# Fitting a minibinder to a HAD family hydrolase

The surface this binder covers is largely helical, with aromatic side chains and small alanines set among charged and polar residues. It belongs to a HAD family hydrolase from Bacillota, and the binder is an 88-residue miniprotein. Nothing here is measured: all structures and effects are predictions.

Target sequence: MNRSVQGIIFDMDNTLLQSHIDFKAMREEIYAFLRAHELIPPLPSIEEHTSSTLIQTAIDTNNMTQALLQELWTIPAKHEYIGMRGAKLEPGVQALLEELAGQLRLTIVTNNSQAAARLALEENGIWSYFDWVVGREQMQQMKPSPSGFLEVLSRFPGLPVSAWVSVGDAWIDGIASAAAGIPFIAYRGDSDLLHKKGVRPLANMTHIRELKTYIQLDGNAAE

Starting binder: MKYKRLSFRELKDKLREFLEELKNSGTESERAAAEKALEMLDDADDPEELLDAAYYNVFAGNFTDPDLIALIIFIIAQIFALIERERR

A model of the two together, with the target as the first chain:
Amino acid sequence: MNRSVQGIIFDMDNTLLQSHIDFKAMREEIYAFLRAHELIPPLPSIEEHTSSTLIQTAIDTNNMTQALLQELWTIPAKHEYIGMRGAKLEPGVQALLEELAGQLRLTIVTNNSQAAARLALEENGIWSYFDWVVGREQMQQMKPSPSGFLEVLSRFPGLPVSAWVSVGDAWIDGIASAAAGIPFIAYRGDSDLLHKKGVRPLANMTHIRELKTYIQLDGNAAE
Amino acid sequence: MKYKRLSFRELKDKLREFLEELKNSGTESERAAAEKALEMLDDADDPEELLDAAYYNVFAGNFTDPDLIALIIFIIAQIFALIERERR
Repeated sequence: MNRSVQGIIFDMDNTLLQSHIDFKAMREEIYAFLRAHELIPPLPSIEEHTSSTLIQTAIDTNNMTQALLQELWTIPAKHEYIGMRGAKLEPGVQALLEELAGQLRLTIVTNNSQAAARLALEENGIWSYFDWVVGREQMQQMKPSPSGFLEVLSRFPGLPVSAWVSVGDAWIDGIASAAAGIPFIAYRGDSDLLHKKGVRPLANMTHIRELKTYIQLDGNAAE
Repeated sequence: MKYKRLSFRELKDKLREFLEELKNSGTESERAAAEKALEMLDDADDPEELLDAAYYNVFAGNFTDPDLIALIIFIIAQIFALIERERR
């Protein structure tokens, strides 16, 4: 399927960069902090949770203070910084971005802190390709909420929603994208999990360069 | 995301305090990055210039100490909260 696309919203972890974030250790440290401050009830298992769902649950209590919230956020920021240093590009990302730059808007929406995202993108020499990068601090709510996607749309009001596609590996990307009205293209997604979560991607790519087969660039001078 | 509200001056002072400590007691790379970031901070007149100084420090500081990482990332998050507050 070819689409006339003027903007792309990428996820960062395991879509553009091979993430080394220890998500299990991060989730465990977050849970321990929340338990120590009685911000979440004891859970029989945290294996079914993400860091995002644990944090949101704690934010929704009446017991979260501003000081505790600030302290809570340092935990994922630390893990993300450590885990994203030395991260390498997913295969084909550099070449894809070189081909797309200047042709359409390239953007990122990531649940990582902005500092970790910028560090990783700069270390890999791809920061300059992006017209806008939305990190956790710039979102009202993390994915699967659409708020980060809506931030991108508001930044580029001259582009209708229909001019956008999103690319990510996880179900939270697909849910956020659908809620923003933006078609989702999976990259190395877990097809069974995507289906269980109600995510209907346009395609599930195994190599990022396949993205070109699903988009059609405007501005062809031969036309 | 909601963070405790700090003013531009409070954030500039917080970042300066962090950088001065690194200049005095950091590793070689931490001291060098802090010295340059302090020069940038001295000229900073708006929140985005604070952010530039902080990001330079993160990029050039090559931190391995988790406590330093947590503190500078916290400062950056507060600067973003200020930027977002002024944008709205």

The binder meets the target mainly through its N-terminal loop and helices 3 and 4. Each step mutates the baseline, the best design so far.

## Step 1: Y3I + N62M

If Y3I + N62M were made, binding would probably be compromised. Both sit in binder loops: Y3 lies against target W73 and hydrogen-bonds through its backbone to Q66, while binder N62 hydrogen-bonds to target R85. The mutant cannot be placed reliably, so blaming the lost ring or amide is an inference.

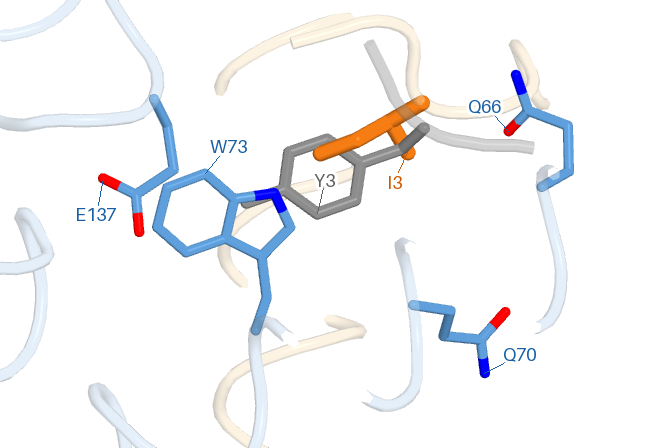
Y3I near target Q66, W73 and E137, with the old side chain gray, the new one orange and target residues blue. These views use one predicted model apiece and draw its polar contacts as dashes; the description keeps to bonds found in a majority of the models.

## Step 2: K2L + I73H

The model suggests that K2L + I73H lowers affinity. Binder K2 only grazes the target, whereas I73 in helix 4 rests against target A77. A polar histidine may suit that nonpolar spot poorly, though no dependable structure emerges to show it.

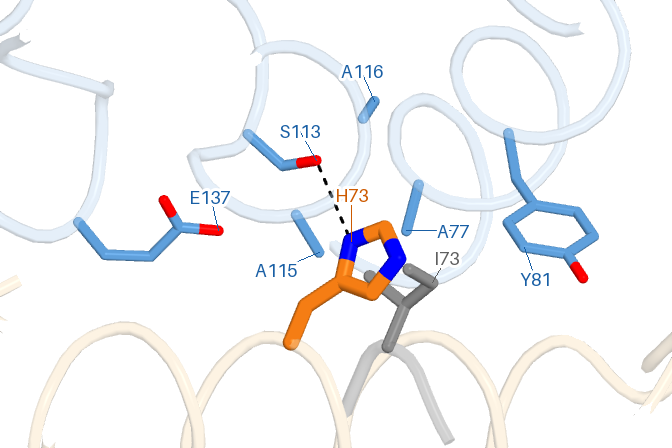
I73H beside target A77, Y81 and A115.

## Step 3: V58Y + P66Y

Scoring V58Y + P66Y suggests poorer binding. In the baseline, V58 of helix 3 meets target Y81, and P66 of helix 4 meets target K78. The tyrosines' placement is uncertain, but their bulk may crowd this edge.

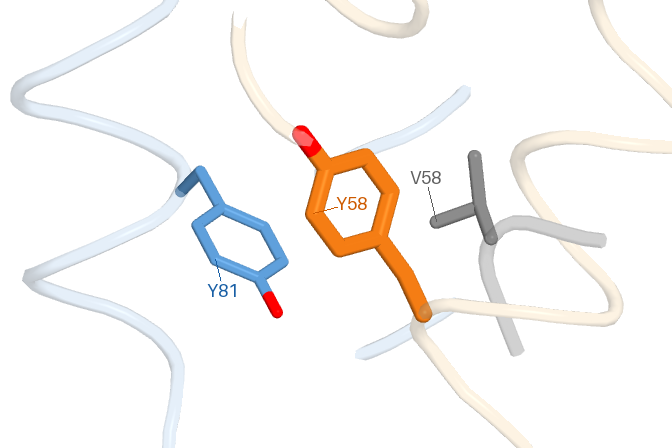
V58Y beside target Y81.

## Step 4: D67E + A77G

With D67E + A77G, binding would probably improve, and both join the baseline. In helix 4, neither acid at 67 has a steady partner, and position 77 skims target E137 before and after. Binder V58 stops packing against target Y81. These contacts do not explain the gain.

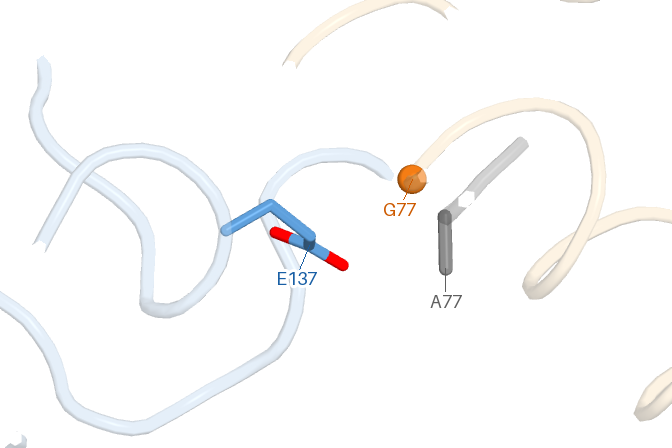
A77G beside target E137.

## Step 5: N62E + P66Y

The model leaves affinity about where it was with N62E + P66Y, so neither is kept. Binder E62 gives up the hydrogen bond to target R85, while Y66 touches target K78 as proline did. That bond may be dispensable, and tyrosine seems tolerable at 66, casting suspicion on V58Y in step 3.

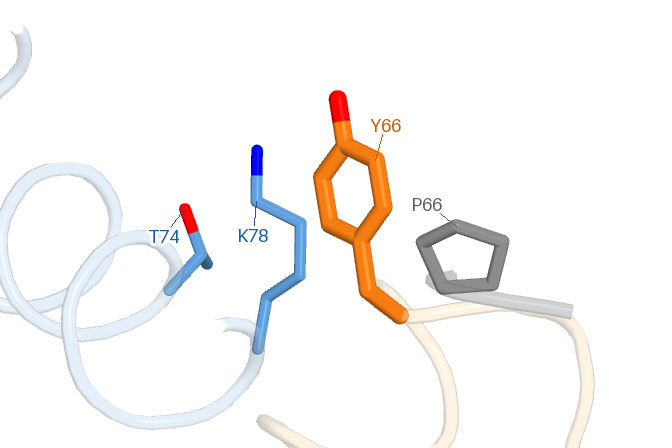
P66Y near target T74 and K78.

## Step 6: Y55W + I69Y

Scoring Y55W + I69Y suggests essentially unchanged binding, and the baseline stands. Binder W55 adds target Q114 to its neighbours. Binder Y69 keeps target Y81, reaches A77 and hydrogen-bonds to the A116 backbone. However, binder I73 and I76 lose their packing, perhaps cancelling what the larger rings add.

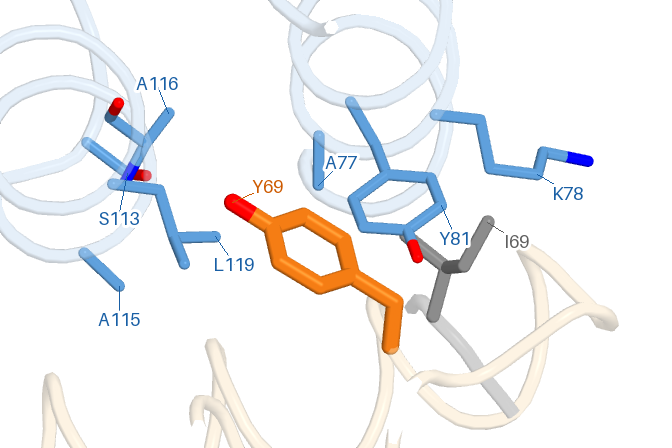
I69Y among target A77, Y81 and A116.

## Step 7: K2L + A70V

Making K2L + A70V would probably improve binding, and both carry forward. Unlike the loosely engaged lysine, binder L2 settles against target W73 and forms a backbone hydrogen bond to it. Binder V70 extends alanine's contact with target T74 to A77 and K78. Leucine against an indole ring is a natural hydrophobic match, but either mutation could be responsible.

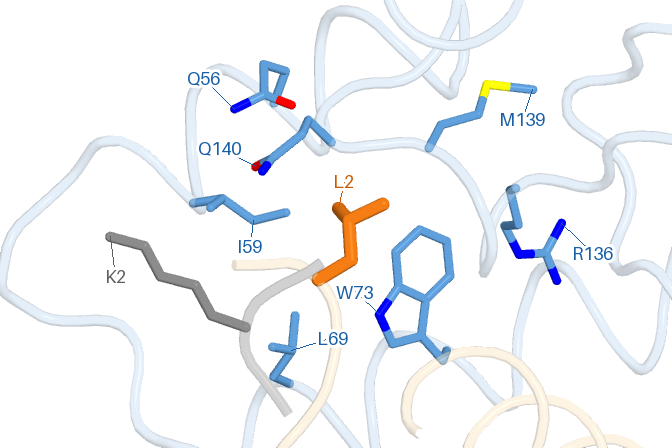
K2L near target L69, W73 and M139.

## Step 8: Y3H + F80N + E84Q

The model suggests that Y3H + F80N + E84Q leaves affinity far lower. Binder H3 loses target W73, and binder N80 loses target Q138. Binder Q84 replaces a like-charge encounter with target E151 by a hydrogen bond. That looks helpful, so the lost aromatic packing is the likelier cost.

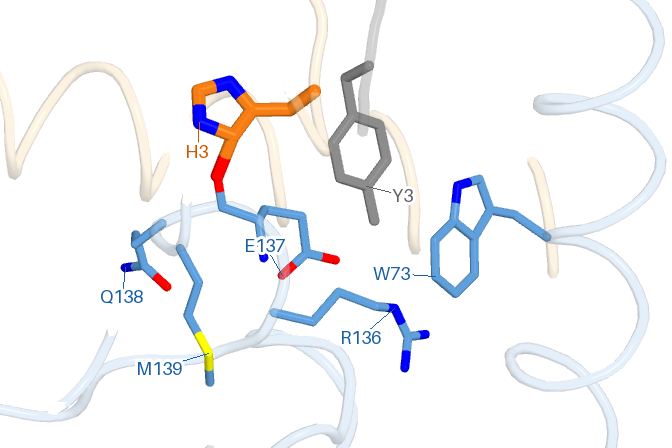
Y3H near target W73 and E137.

## Step 9: R87Y

Scoring R87Y points to poorer binding. Near the end of helix 4, arginine brushes target E151 and S154, whereas tyrosine finds no lasting partner. Binder E84 also loses its packing against target Q138. A positive charge may be useful near the target's acidic E151.

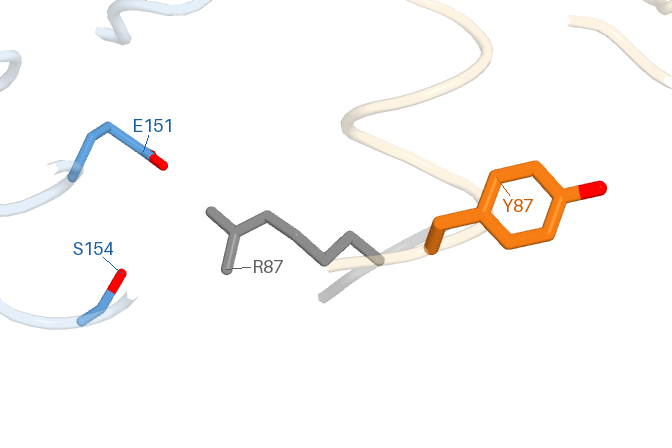
R87Y near target E151 and S154.

## Step 10: M1Q + V70Y

If M1Q + V70Y were made, binding would probably be severely compromised. Binder M1 is only lightly engaged, but V70 sits directly against target T74, A77 and K78. No trustworthy complex results, plausibly because tyrosine cannot fit between the two helices.

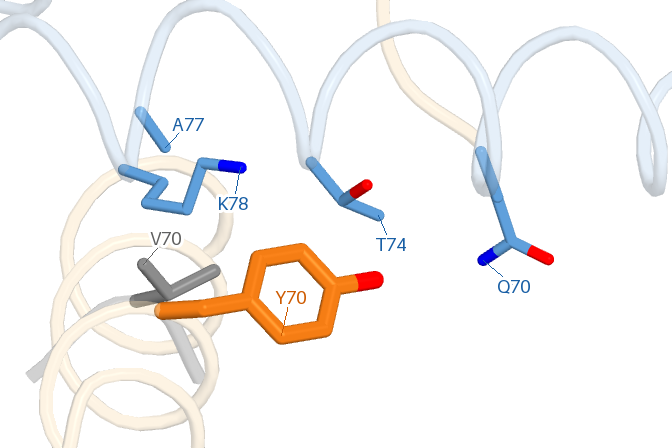
V70Y facing target T74, A77 and K78.

## Step 11: V58P + F63V + I76F

Modelled affinity falls sharply with V58P + F63V + I76F. Beforehand, binder V58 contacts target L119, binder F63 skims target Y81, and binder I76 covers target A115. Proline could disrupt helix 3, or phenylalanine could overfill the space at 76, but the mutant's binding mode is unresolved.

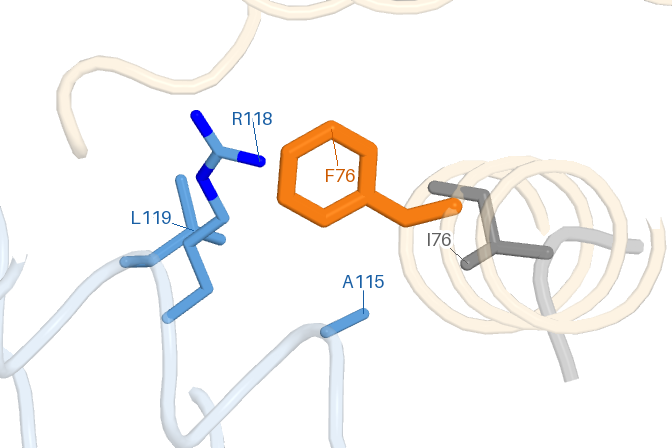
I76F near target A115, R118 and L119.

## Step 12: V70G

Scoring V70G suggests far better binding, and glycine enters the baseline. Position 70 now scarcely meets target T74, A77 and K78. Binder M1 and L2 gain contact with target Q140, and L2 with target Q141, although helix 3 loses some packing. Removing the side chain may let the binder settle more comfortably, which hints that K2L drove step 7.

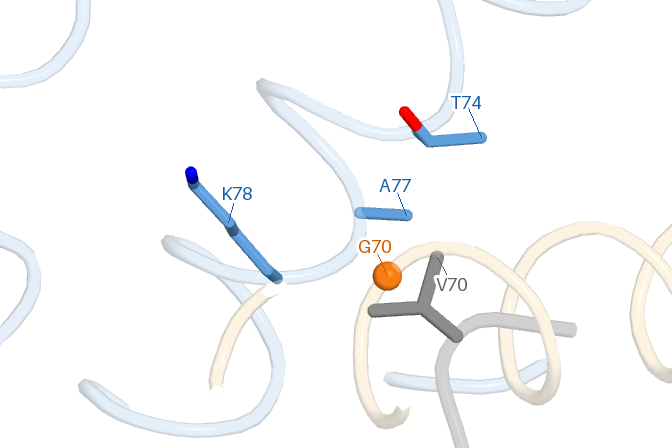
V70G facing target T74, A77 and K78.

## Step 13: N62E + E84S

With N62E + E84S, binding would probably suffer. Binder position 62 has no steady partner either way. The shorter S84 keeps target Q138 but loses glutamate's hydrogen bond to target Q114 and its contact with W132, so reduced reach is a plausible cause.

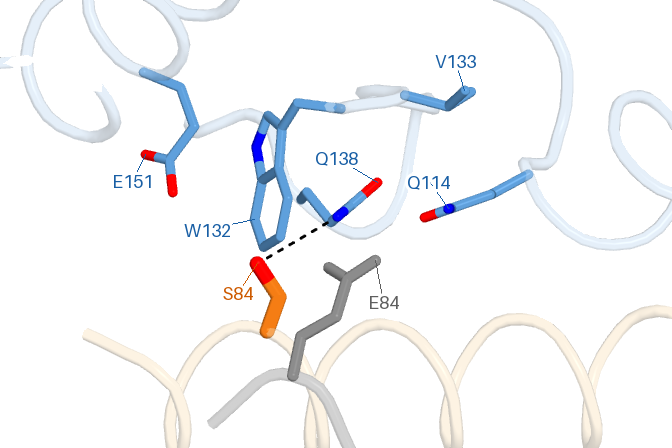
E84S near target Q114, W132 and Q138.

## Step 14: F59R + F80S

The model suggests that F59R + F80S raises affinity, and both are kept. Binder R59 trades contact with target L119 for a salt bridge to E122, despite the target's positive R118 nearby. Binder S80 swaps ring packing for a hydrogen bond to target Q114, while binder E84 loses its hydrogen bonds. Both new residues seem suited to these polar neighbours, though neither is tested alone.

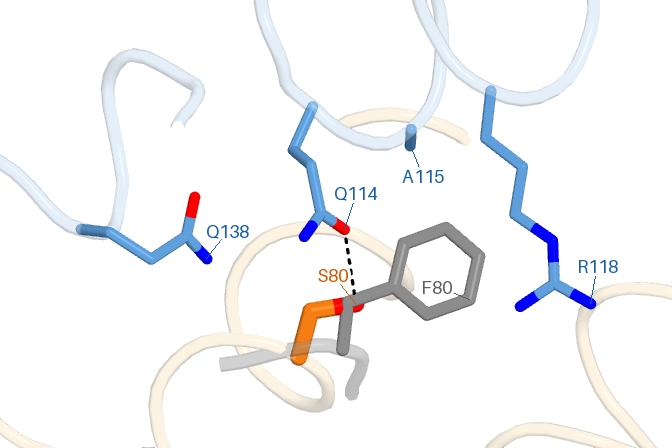
F80S near target Q114, R118 and Q138.

## Step 15: Y3F + P66E

Scoring Y3F + P66E suggests little change in binding, so neither is adopted. Binder F3 keeps tyrosine's partners and adds target R136. Binder E66 forms a salt bridge with target K78 as binder E67 loses its own, apparently just handing the interaction over.

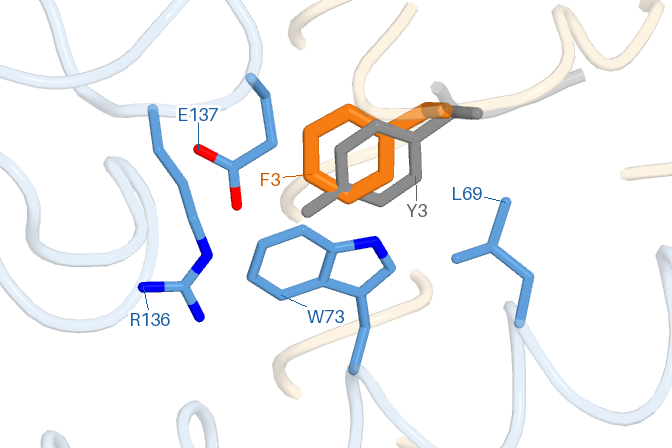
Y3F near target W73, R136 and E137.

## Step 16: L71V

If L71V were made, binding would probably be about the same, so leucine stays. Either side chain only brushes target T74 from helix 4, suggesting a peripheral position. A new contact between binder P66 and target I82 brings no evident benefit.

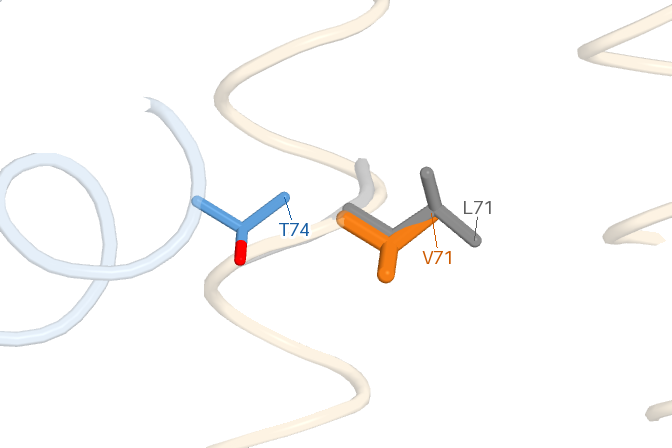
L71V beside target T74.

## Step 17: Y3F + L6Y + L51E

The model puts affinity higher with Y3F + L6Y + L51E, and all three join the baseline. Binder F3 again adds target R136, and position 6 still just grazes target Q70. In helix 3, E51 turns a marginal contact with target R118 into a salt bridge. That charge pairing is an attractive explanation, though it is not isolated.

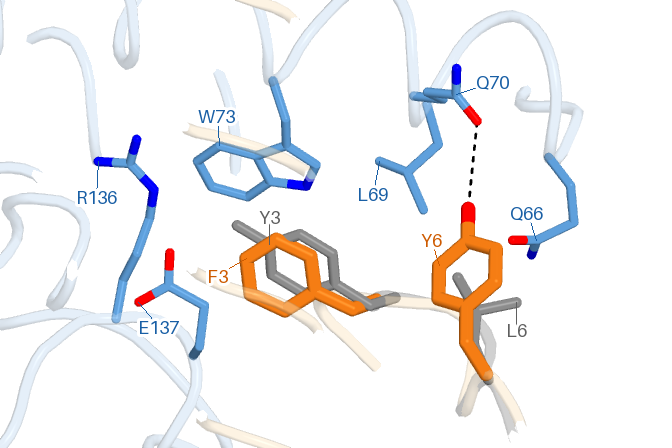
Y3F and L6Y near target Q70, W73 and R136.

## Step 18: F3K + S80Y

Scoring F3K + S80Y suggests poorer binding, and the baseline holds. Binder Y80 gains a hydrogen bond to the target's V133 backbone but loses the one to Q114. Binder K3 abandons target W73, R136 and E137, and neighbouring L2 loses its hydrogen bond to target W73. A loosened N-terminal loop may explain the decline.

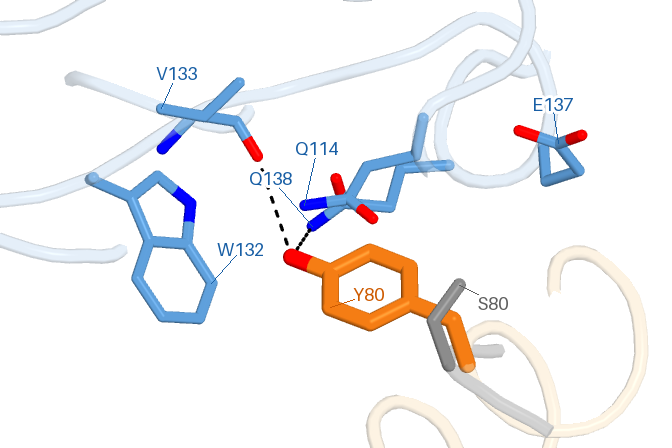
S80Y near target Q114, V133 and Q138.

## What this target wants

The best design comes from step 17 and carries K2L + Y3F + L6Y + L51E + F59R + D67E + A70G + A77G + F80S. It is predicted to bind far better than the start, with a confidently modelled interface.

Final binder: MLFKRYSFRELKDKLREFLEELKNSGTESERAAAEKALEMLDDADDPEELEDAAYYNVRAGNFTDPELIGLIIFIIGQISALIERERR

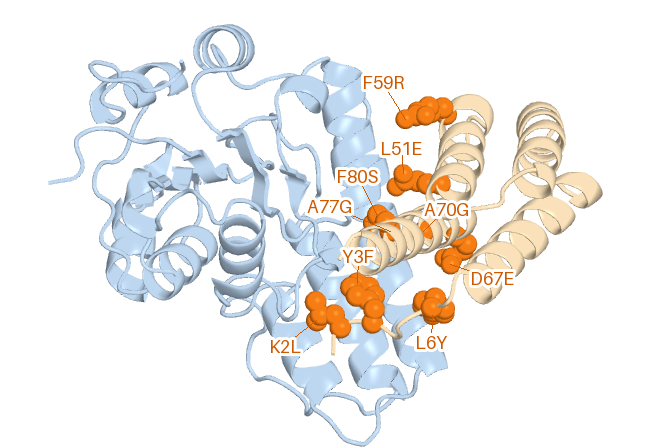
The final complex, with the target pale blue, the binder pale orange and side chains that differ from the start as orange spheres.

The predictions favor a hydrophobic N-terminal loop around target W73, with leucine at binder position 2 and phenylalanine or tyrosine at 3. Along helix 4, they favor isoleucines at 69, 73 and 76 over target A77, Y81 and A115. Glycine at binder position 70 gives the clearest individual gain.

Around this core, the favored design matches charges: binder E51, R59 and E67 pair with target R118, E122 and K78, respectively. Binder S80 hydrogen-bonds to target Q114 and Q138, while the longer E84 reaches target W132.

The predictions argue against bulk at binder position 70 and tyrosine at 87. Less certainly, because the mutations come in combinations, they discourage replacing the hydrophobic ring at 3, placing proline or tyrosine at 58 or histidine at 73, and shortening 84.